# Nanobody substitutions at a tryptophan-bearing site on a DUF1801 protein

A loop tryptophan marked the modelled binding site on this target, a DUF1801 domain-containing protein from the Bacteroidota/Chlorobiota group. The binder was a nanobody, numbered sequentially rather than by an antibody scheme. All structures and outcomes were computed, and no affinity was measured.

Target sequence: MPLSKRMPAAARQLESKRTGTFDDLLRQRPPELQEIALRLRALVWAAFPKSQETIWPTGWRMALYKEHAETCGIQVNNGYCNLYFMRGAELPDPDGLLVGTGKKIRHVKVRSIEELEQLSPLLKKLLRQAKKLAKGKEG

Starting nanobody: EVQLVESGGGLVQPGGSLRLSCAASGGISLLDVIGWFRQAPGKEREFVAAIQFFFEKTAYADSVKGRFTISADNSKNTAYLQMNSLKPEDTAVYYCAKLDNGQFTDWGQGTLVTVSS

This is the structural model for those sequences.
Amino acid sequence: MPLSKRMPAAARQLESKRTGTFDDLLRQRPPELQEIALRLRALVWAAFPKSQETIWPTGWRMALYKEHAETCGIQVNNGYCNLYFMRGAELPDPDGLLVGTGKKIRHVKVRSIEELEQLSPLLKKLLRQAKKLAKGKEG
Amino acid sequence: EVQLVESGGGLVQPGGSLRLSCAASGGISLLDVIGWFRQAPGKEREFVAAIQFFFEKTAYADSVKGRFTISADNSKNTAYLQMNSLKPEDTAVYYCAKLDNGQFTDWGQGTLVTVSS
């Protein structure tokens, strides 16, 4: 049976390609944003060294990190990077760093290297807590 | 490799409602897009609705706008299609599929919806 492969025009904003490398996210971004993204990646891999990295270089411009389930992600936007926590609503957040209105997903926005350096100890703590949730099972 | 399983089909009277589920197992990402399609006897498979899990962005075919609502439960890796105000022309086998590089693939086996008095 032939499959309809045509994506309707209304759904084009949903399209994203699951092929690429982390460097593809950095392409055409200012050097400061590239450095923020690379440092966030290093923080993620320190907490999730066995995670599988999957890159969506166009559309969403994200890297997602999966052990059993997707745990966190990095989005490279215009002017900032986001560090996403897929179970962010369940994380202890005494410093009020996490933003988002969805049921589970939260993020921290990072706009500069100075901000990243100030946030880094807190981000490490959040990532350690996200690792503990991932070991405890998918919700 | 992802496997998709549709459920929730059945016989319903015109004006009635049904909720379909598309449960994913295996290699699905929150950034993946799940689409619902339907195929009536003798017709080509046509697009119904799609959702992107992460941001919950949606798209609908014009023929179902206002009557059907697609949603997702990321904790269950499941997309739902709430079908209200059903009409006999909605009778079809409903399939879900995953979008991969501009094409829908990984089709489920389908669930039959019959709208008949």

In the starting model, the binder's CDR1 and CDR2 loops met target W60 and nearby hydrophobic residues, while CDR3 lay along the target's N-terminal stretch. Every substitution below was made in the binder.

## G102Q and Q103V

With G102Q and Q103V in CDR3, the candidate was predicted to perform on par with the starting design, which remained the running best. G102 had only grazed the target, whereas glutamine hydrogen-bonded to target E15 and, through its backbone, to M7. V103 kept the contact with target K5 and added S4. These extra contacts brought no evident benefit.

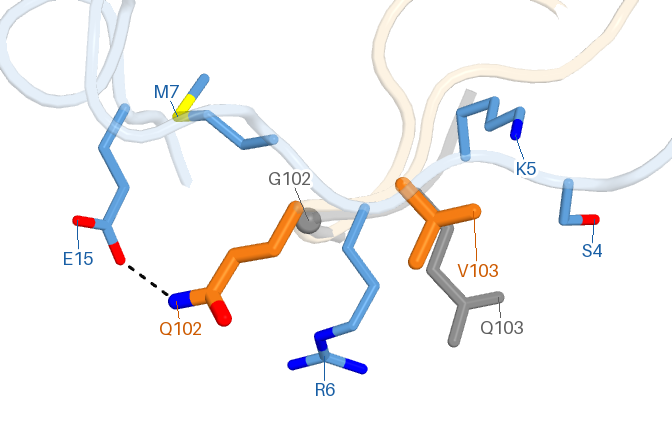
G102Q and Q103V near target K5, M7 and E15, with old side chains gray, new ones orange and target residues blue. Throughout, dashed lines are the polar contacts of just the one model drawn; only those that persist from model to model count as bonds in the text.

## V33S and G102Y

Once V33S and G102Y were in the sequence, predicted affinity was higher, and both were carried forward. In CDR1, serine gave up most of the valine's contact with target L14, while the tyrosine rested against target E15. Binder F47 also gained contacts with target A10 and A11. The added packing may have helped, but neither substitution was tested alone.

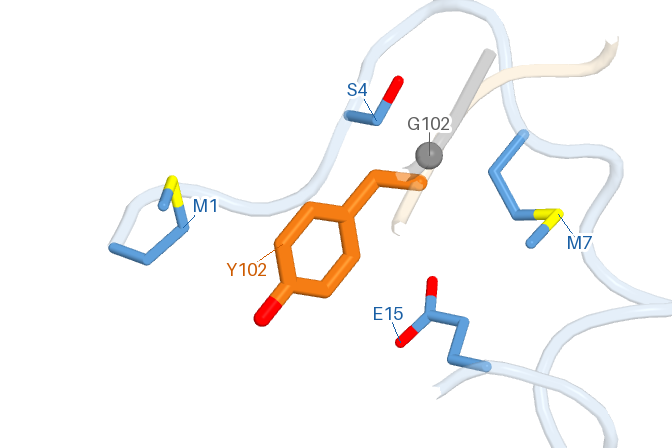
G102Y near target M7 and E15.

## D32E and F54Q

The pairing of D32E and F54Q appeared strongly unfavorable to predicted binding and was discarded. Binder D32 had formed a salt bridge with target R18, and F54, in CDR2, had lain against target M62, Y84, M86 and I105. The candidate could not be placed reliably, so its contacts were unknown. A polar amide plausibly suited that hydrophobic patch poorly, although the longer acid may also have mattered.

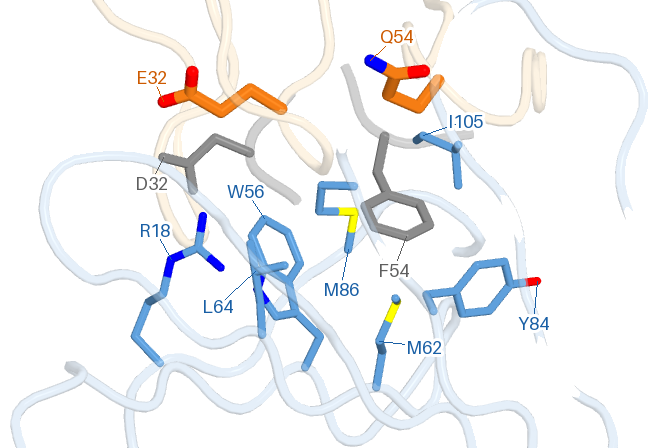
F54Q and D32E with target R18, M62, Y84, M86 and I105.

## L30Q, F54M and L99Y

Following L30Q, F54M and L99Y, predicted binding was enhanced, and the candidate became the running best. Q30 retained the backbone hydrogen bond to target E70 and the contact with M86. M54 reached the same target residues as phenylalanine, suggesting that this patch accepted a flexible hydrophobic chain as well as a ring. In CDR3, Y99 stayed against target M7 but exchanged L14 for E15, and binder D100 gained contact with target R18. The individual contributions were unresolved.

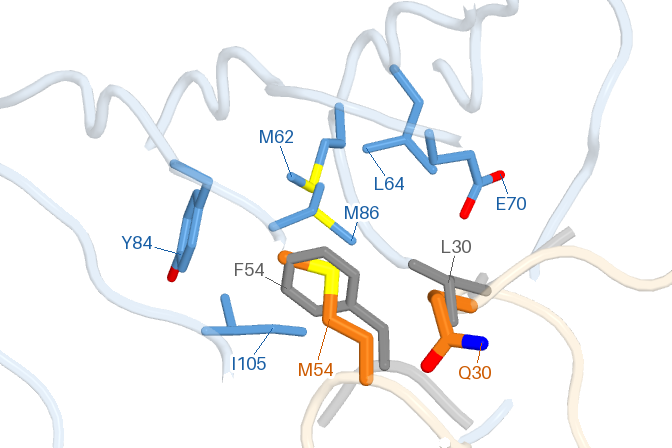
F54M and L30Q near target M62, E70, Y84, M86 and I105.

## L31M and Y102G

With L31M and Y102G in place, the target was predicted to be engaged better than by the running best, and both were kept. M31 preserved contacts with target W56, W60 and M62 but lost L64 and a backbone hydrogen bond to W60. Restoring glycine at 102 replaced the tyrosine's packing along target E15, S16 and K17 with a hydrogen bond between its backbone and that of S16. Glycine may have let the loop settle closer in this setting, though the methionine could equally have contributed.

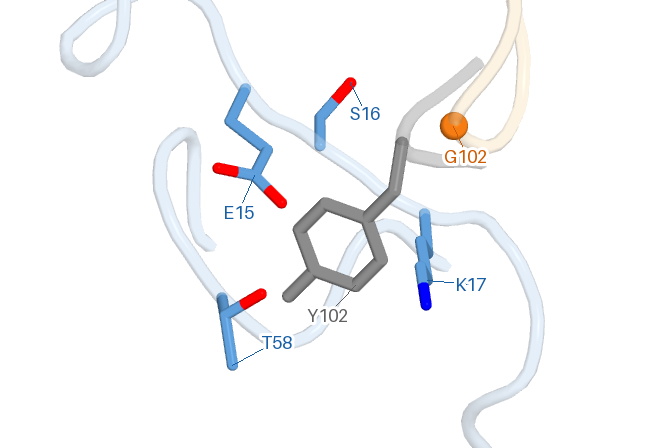
Y102G beside target E15, S16 and K17.

## S29F, S33M and I51V

The candidate carrying S29F, S33M and I51V performed far worse than the running best in the predictions and was set aside. In CDR1, F29 touched target K66 and E70 but could not reproduce the serine's hydrogen bond to E70. M33 added packing against target M7 and L14, while V51 in CDR2 lost a marginal contact with L14. The added hydrophobic bulk may have compensated poorly for lost polar pairing.

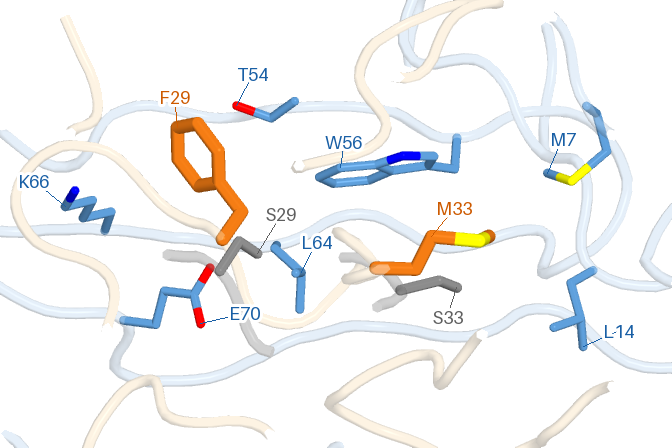
S29F and S33M near target M7, L14, K66 and E70.

## A59L, Y99R and D100N

After A59L, Y99R and D100N were introduced, expected affinity was much lower, and none was retained. L59 extended its CDR2 contact from target A11 to A10 and L14. R99 lost target M7, and its hydrogen bond moved from the backbone of S16 to that of A11. Neutral N100 gave up the aspartate's salt bridge with target R18 and made no stable contact. Removing an acid and adding a base beside that arginine was a plausible cause.

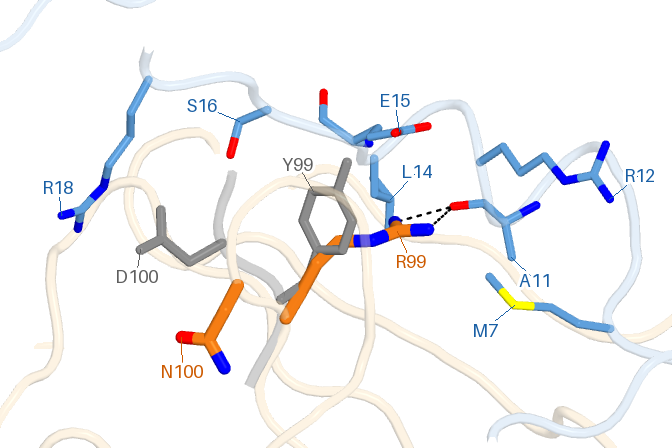
Y99R and D100N near target M7, A11, E15, S16 and R18.

## F55D, K57S and F104Y

Together, F55D, K57S and F104Y seemed highly unfavorable to modelled binding and were dropped. No dependable arrangement of the complex emerged. Previously, binder F55 had touched target W60, Q75 and Y84, K57 had reached Q13, L14 and W60, and F104 had lain along R6, M7 and P8. Shortening both CDR2 side chains probably removed cover from W60, but the CDR3 change could not be excluded.

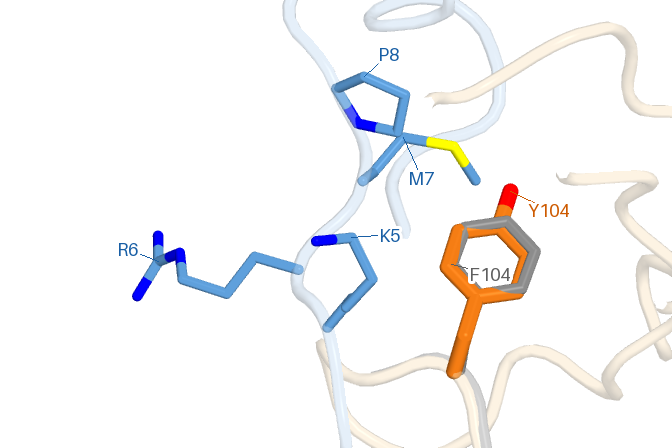
F104Y, laid onto the earlier design's pose, beside target K5, R6, M7 and P8.

## Y99F and F104I

Following Y99F and F104I, computed binding was reduced, and the running best stood. Lacking a hydroxyl, F99 lost the hydrogen bond to the backbone of target S16 and moved from E15 toward P8. I104 kept its backbone hydrogen bond to target K5 but no longer covered R6, M7 and P8. Both changes preserved hydrophobic character, so the result suggested that polar pairing, ring shape or both mattered.

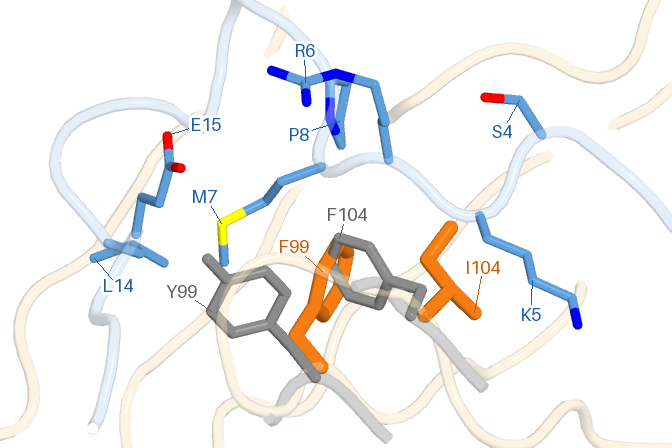
F104I and Y99F near target K5, M7, P8 and E15.

## Q30Y and D100Y

With Q30Y and D100Y in place, modelled engagement was far poorer than for the running best, and neither was adopted. Y30 kept the backbone hydrogen bond to target E70 and widened its packing from M86 to E70 and I105. Y100 still touched target R18 but could not form a salt bridge. The lost charge pair was the more apparent explanation.

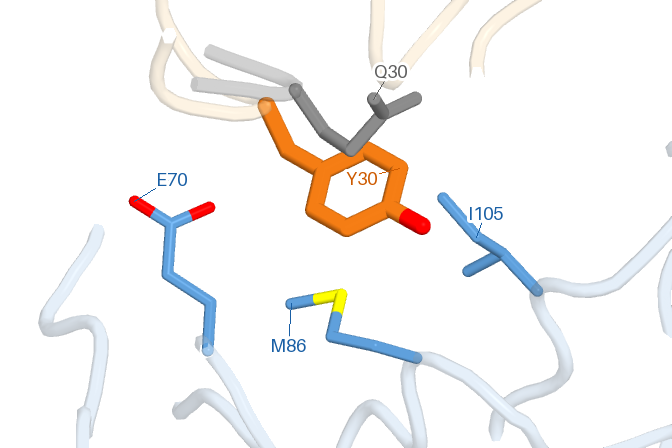
Q30Y beside target E70, M86 and I105.

## S29A, D100Y and G102S

The S29A, D100Y and G102S candidate was predicted to perform much worse than the running best and was rejected. Its placement was too uncertain to assign contacts. Chemically, it lacked both the hydroxyl that had bonded to target E70 and the acid that had paired with R18. It also added a side chain where binder G102 had met the backbone of target S16. Any of these could have contributed.

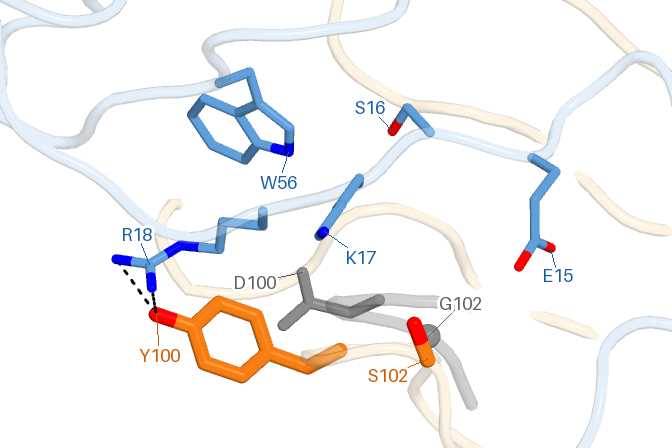
G102S and D100Y near target E15, S16, K17 and R18.

## S29D and F104I

Once S29D and F104I were present, predicted affinity was far lower, leaving the running best unchanged. D29 replaced a hydrogen bond to target E70 with a nearby like charge. I104 again lost the packing along target R6, M7 and P8, and binder Y99 lost its bond to target S16. The decline exceeded that seen when F104I accompanied Y99F, consistent with an added cost from repulsion at E70.

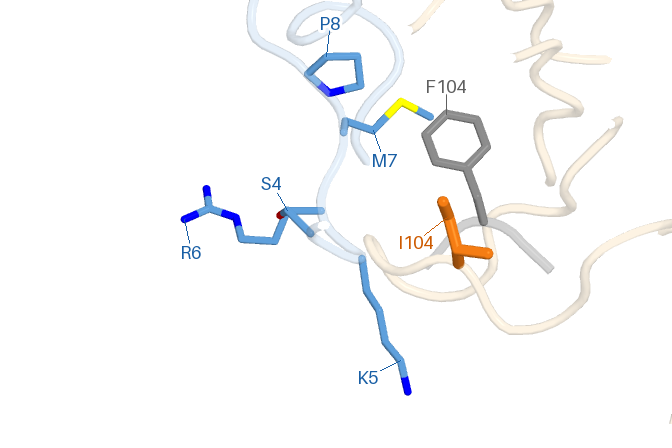
F104I beside target K5, R6, M7 and P8.

## M54F and Y99L

The reversions M54F and Y99L appeared unfavorable to predicted binding and were not kept. F54 touched the same hydrophobic target residues as methionine. L99 retained target M7 and regained L14, but lost E15 and the hydrogen bond to S16. Binder F104 also lost its backbone bond to target K5. The contacts pointed more toward position 99, although it was not isolated.

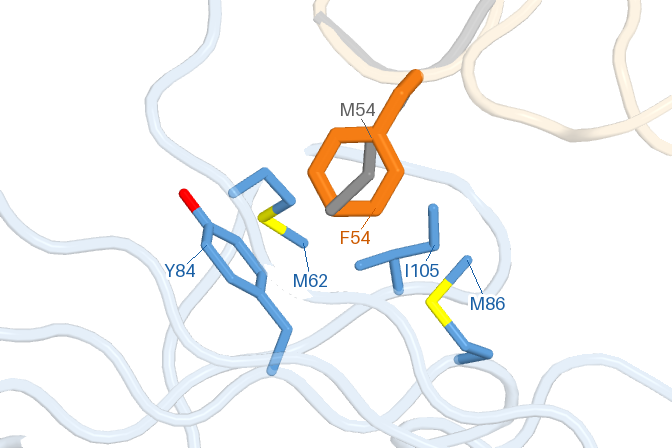
M54F among target M62, Y84, M86 and I105.

## Y99F and D100I

Following Y99F and D100I, predicted binding was greatly reduced, and both were discarded. F99 lay against target L14 and E15 without bonding to S16, and I100 touched R18 without pairing with its charge. The backbone bonds from binder G102 to target S16 and from F104 to K5 also disappeared. The two polar side chains may therefore have helped position the rest of CDR3.

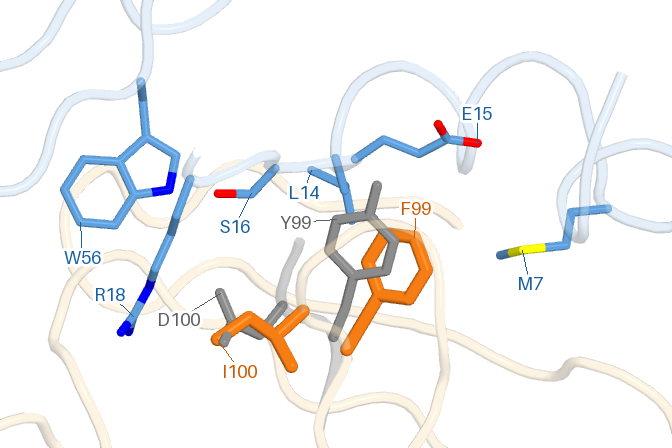
Y99F and D100I near target L14, E15, S16 and R18.

## Q30N and F104Y

With Q30N and F104Y in place, the target was predicted to be engaged less well than by the running best, which was retained. N30 gained a further hydrogen bond to target E70 but lost M86. Y104 kept only target M7, losing R6, P8 and the backbone bond to K5. The added hydroxyl may have shifted the ring, at a cost that the new bond to E70 did not offset.

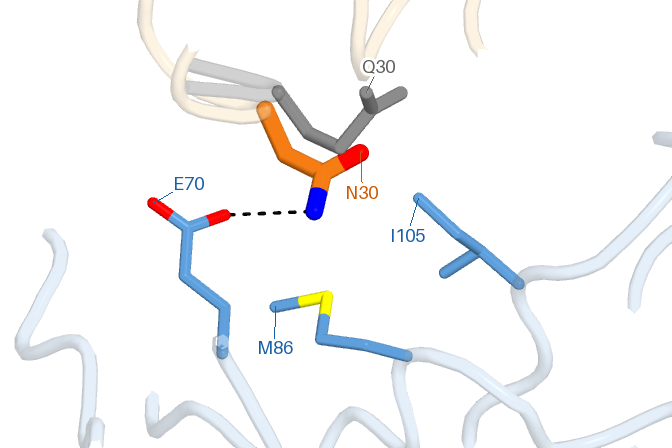
Q30N beside target E70, M86 and I105.

## The overall best design

The best design arose at the L31M and Y102G step and differed from the start by L30Q, L31M, V33S, F54M and L99Y. Its modelled interface was confident, and its predicted binding was far better than that of the starting nanobody.

Final nanobody: EVQLVESGGGLVQPGGSLRLSCAASGGISQMDSIGWFRQAPGKEREFVAAIQFMFEKTAYADSVKGRFTISADNSKNTAYLQMNSLKPEDTAVYYCAKYDNGQFTDWGQGTLVTVSS

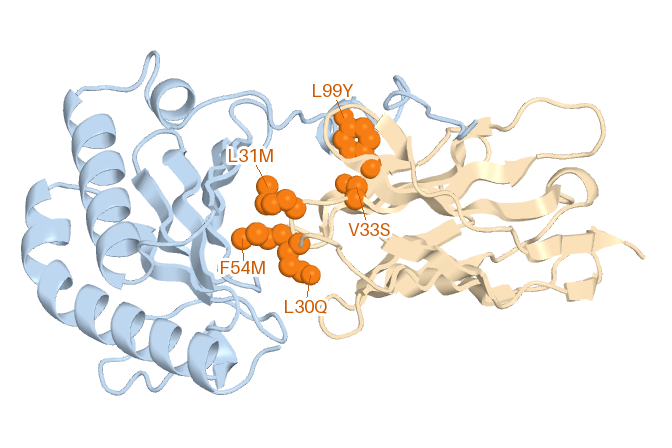
The final complex, with the target pale blue, the binder pale orange and side chains that differ from the start as orange spheres.

## What the predictions favored

Because substitutions were always combined, these preferences were inferred. The predictions favored hydrophobic cover around target W60 and its neighboring strands, supplied by binder M31, M54 and F55, with the long K57 side chain alongside. At target E70, they favored a small, neutral hydrogen-bond donor at binder position 29, supported by the backbone of residue 30.

In CDR3, they favored tyrosine at 99 to span target M7 and E15 and bond to S16, aspartate at 100 to pair with target R18, and phenylalanine at 104 to lie along target R6, M7 and P8. Glycine served well at 102, although larger residues were tolerated in earlier backgrounds.

Every candidate that replaced binder S29 or D100 fared far worse, and every one that replaced Y99 or F104 also declined. The predictions thus argued against an acid beside target E70, polar replacements at binder positions 54 and 55, and trading a hydrogen bond or salt bridge for extra bulk.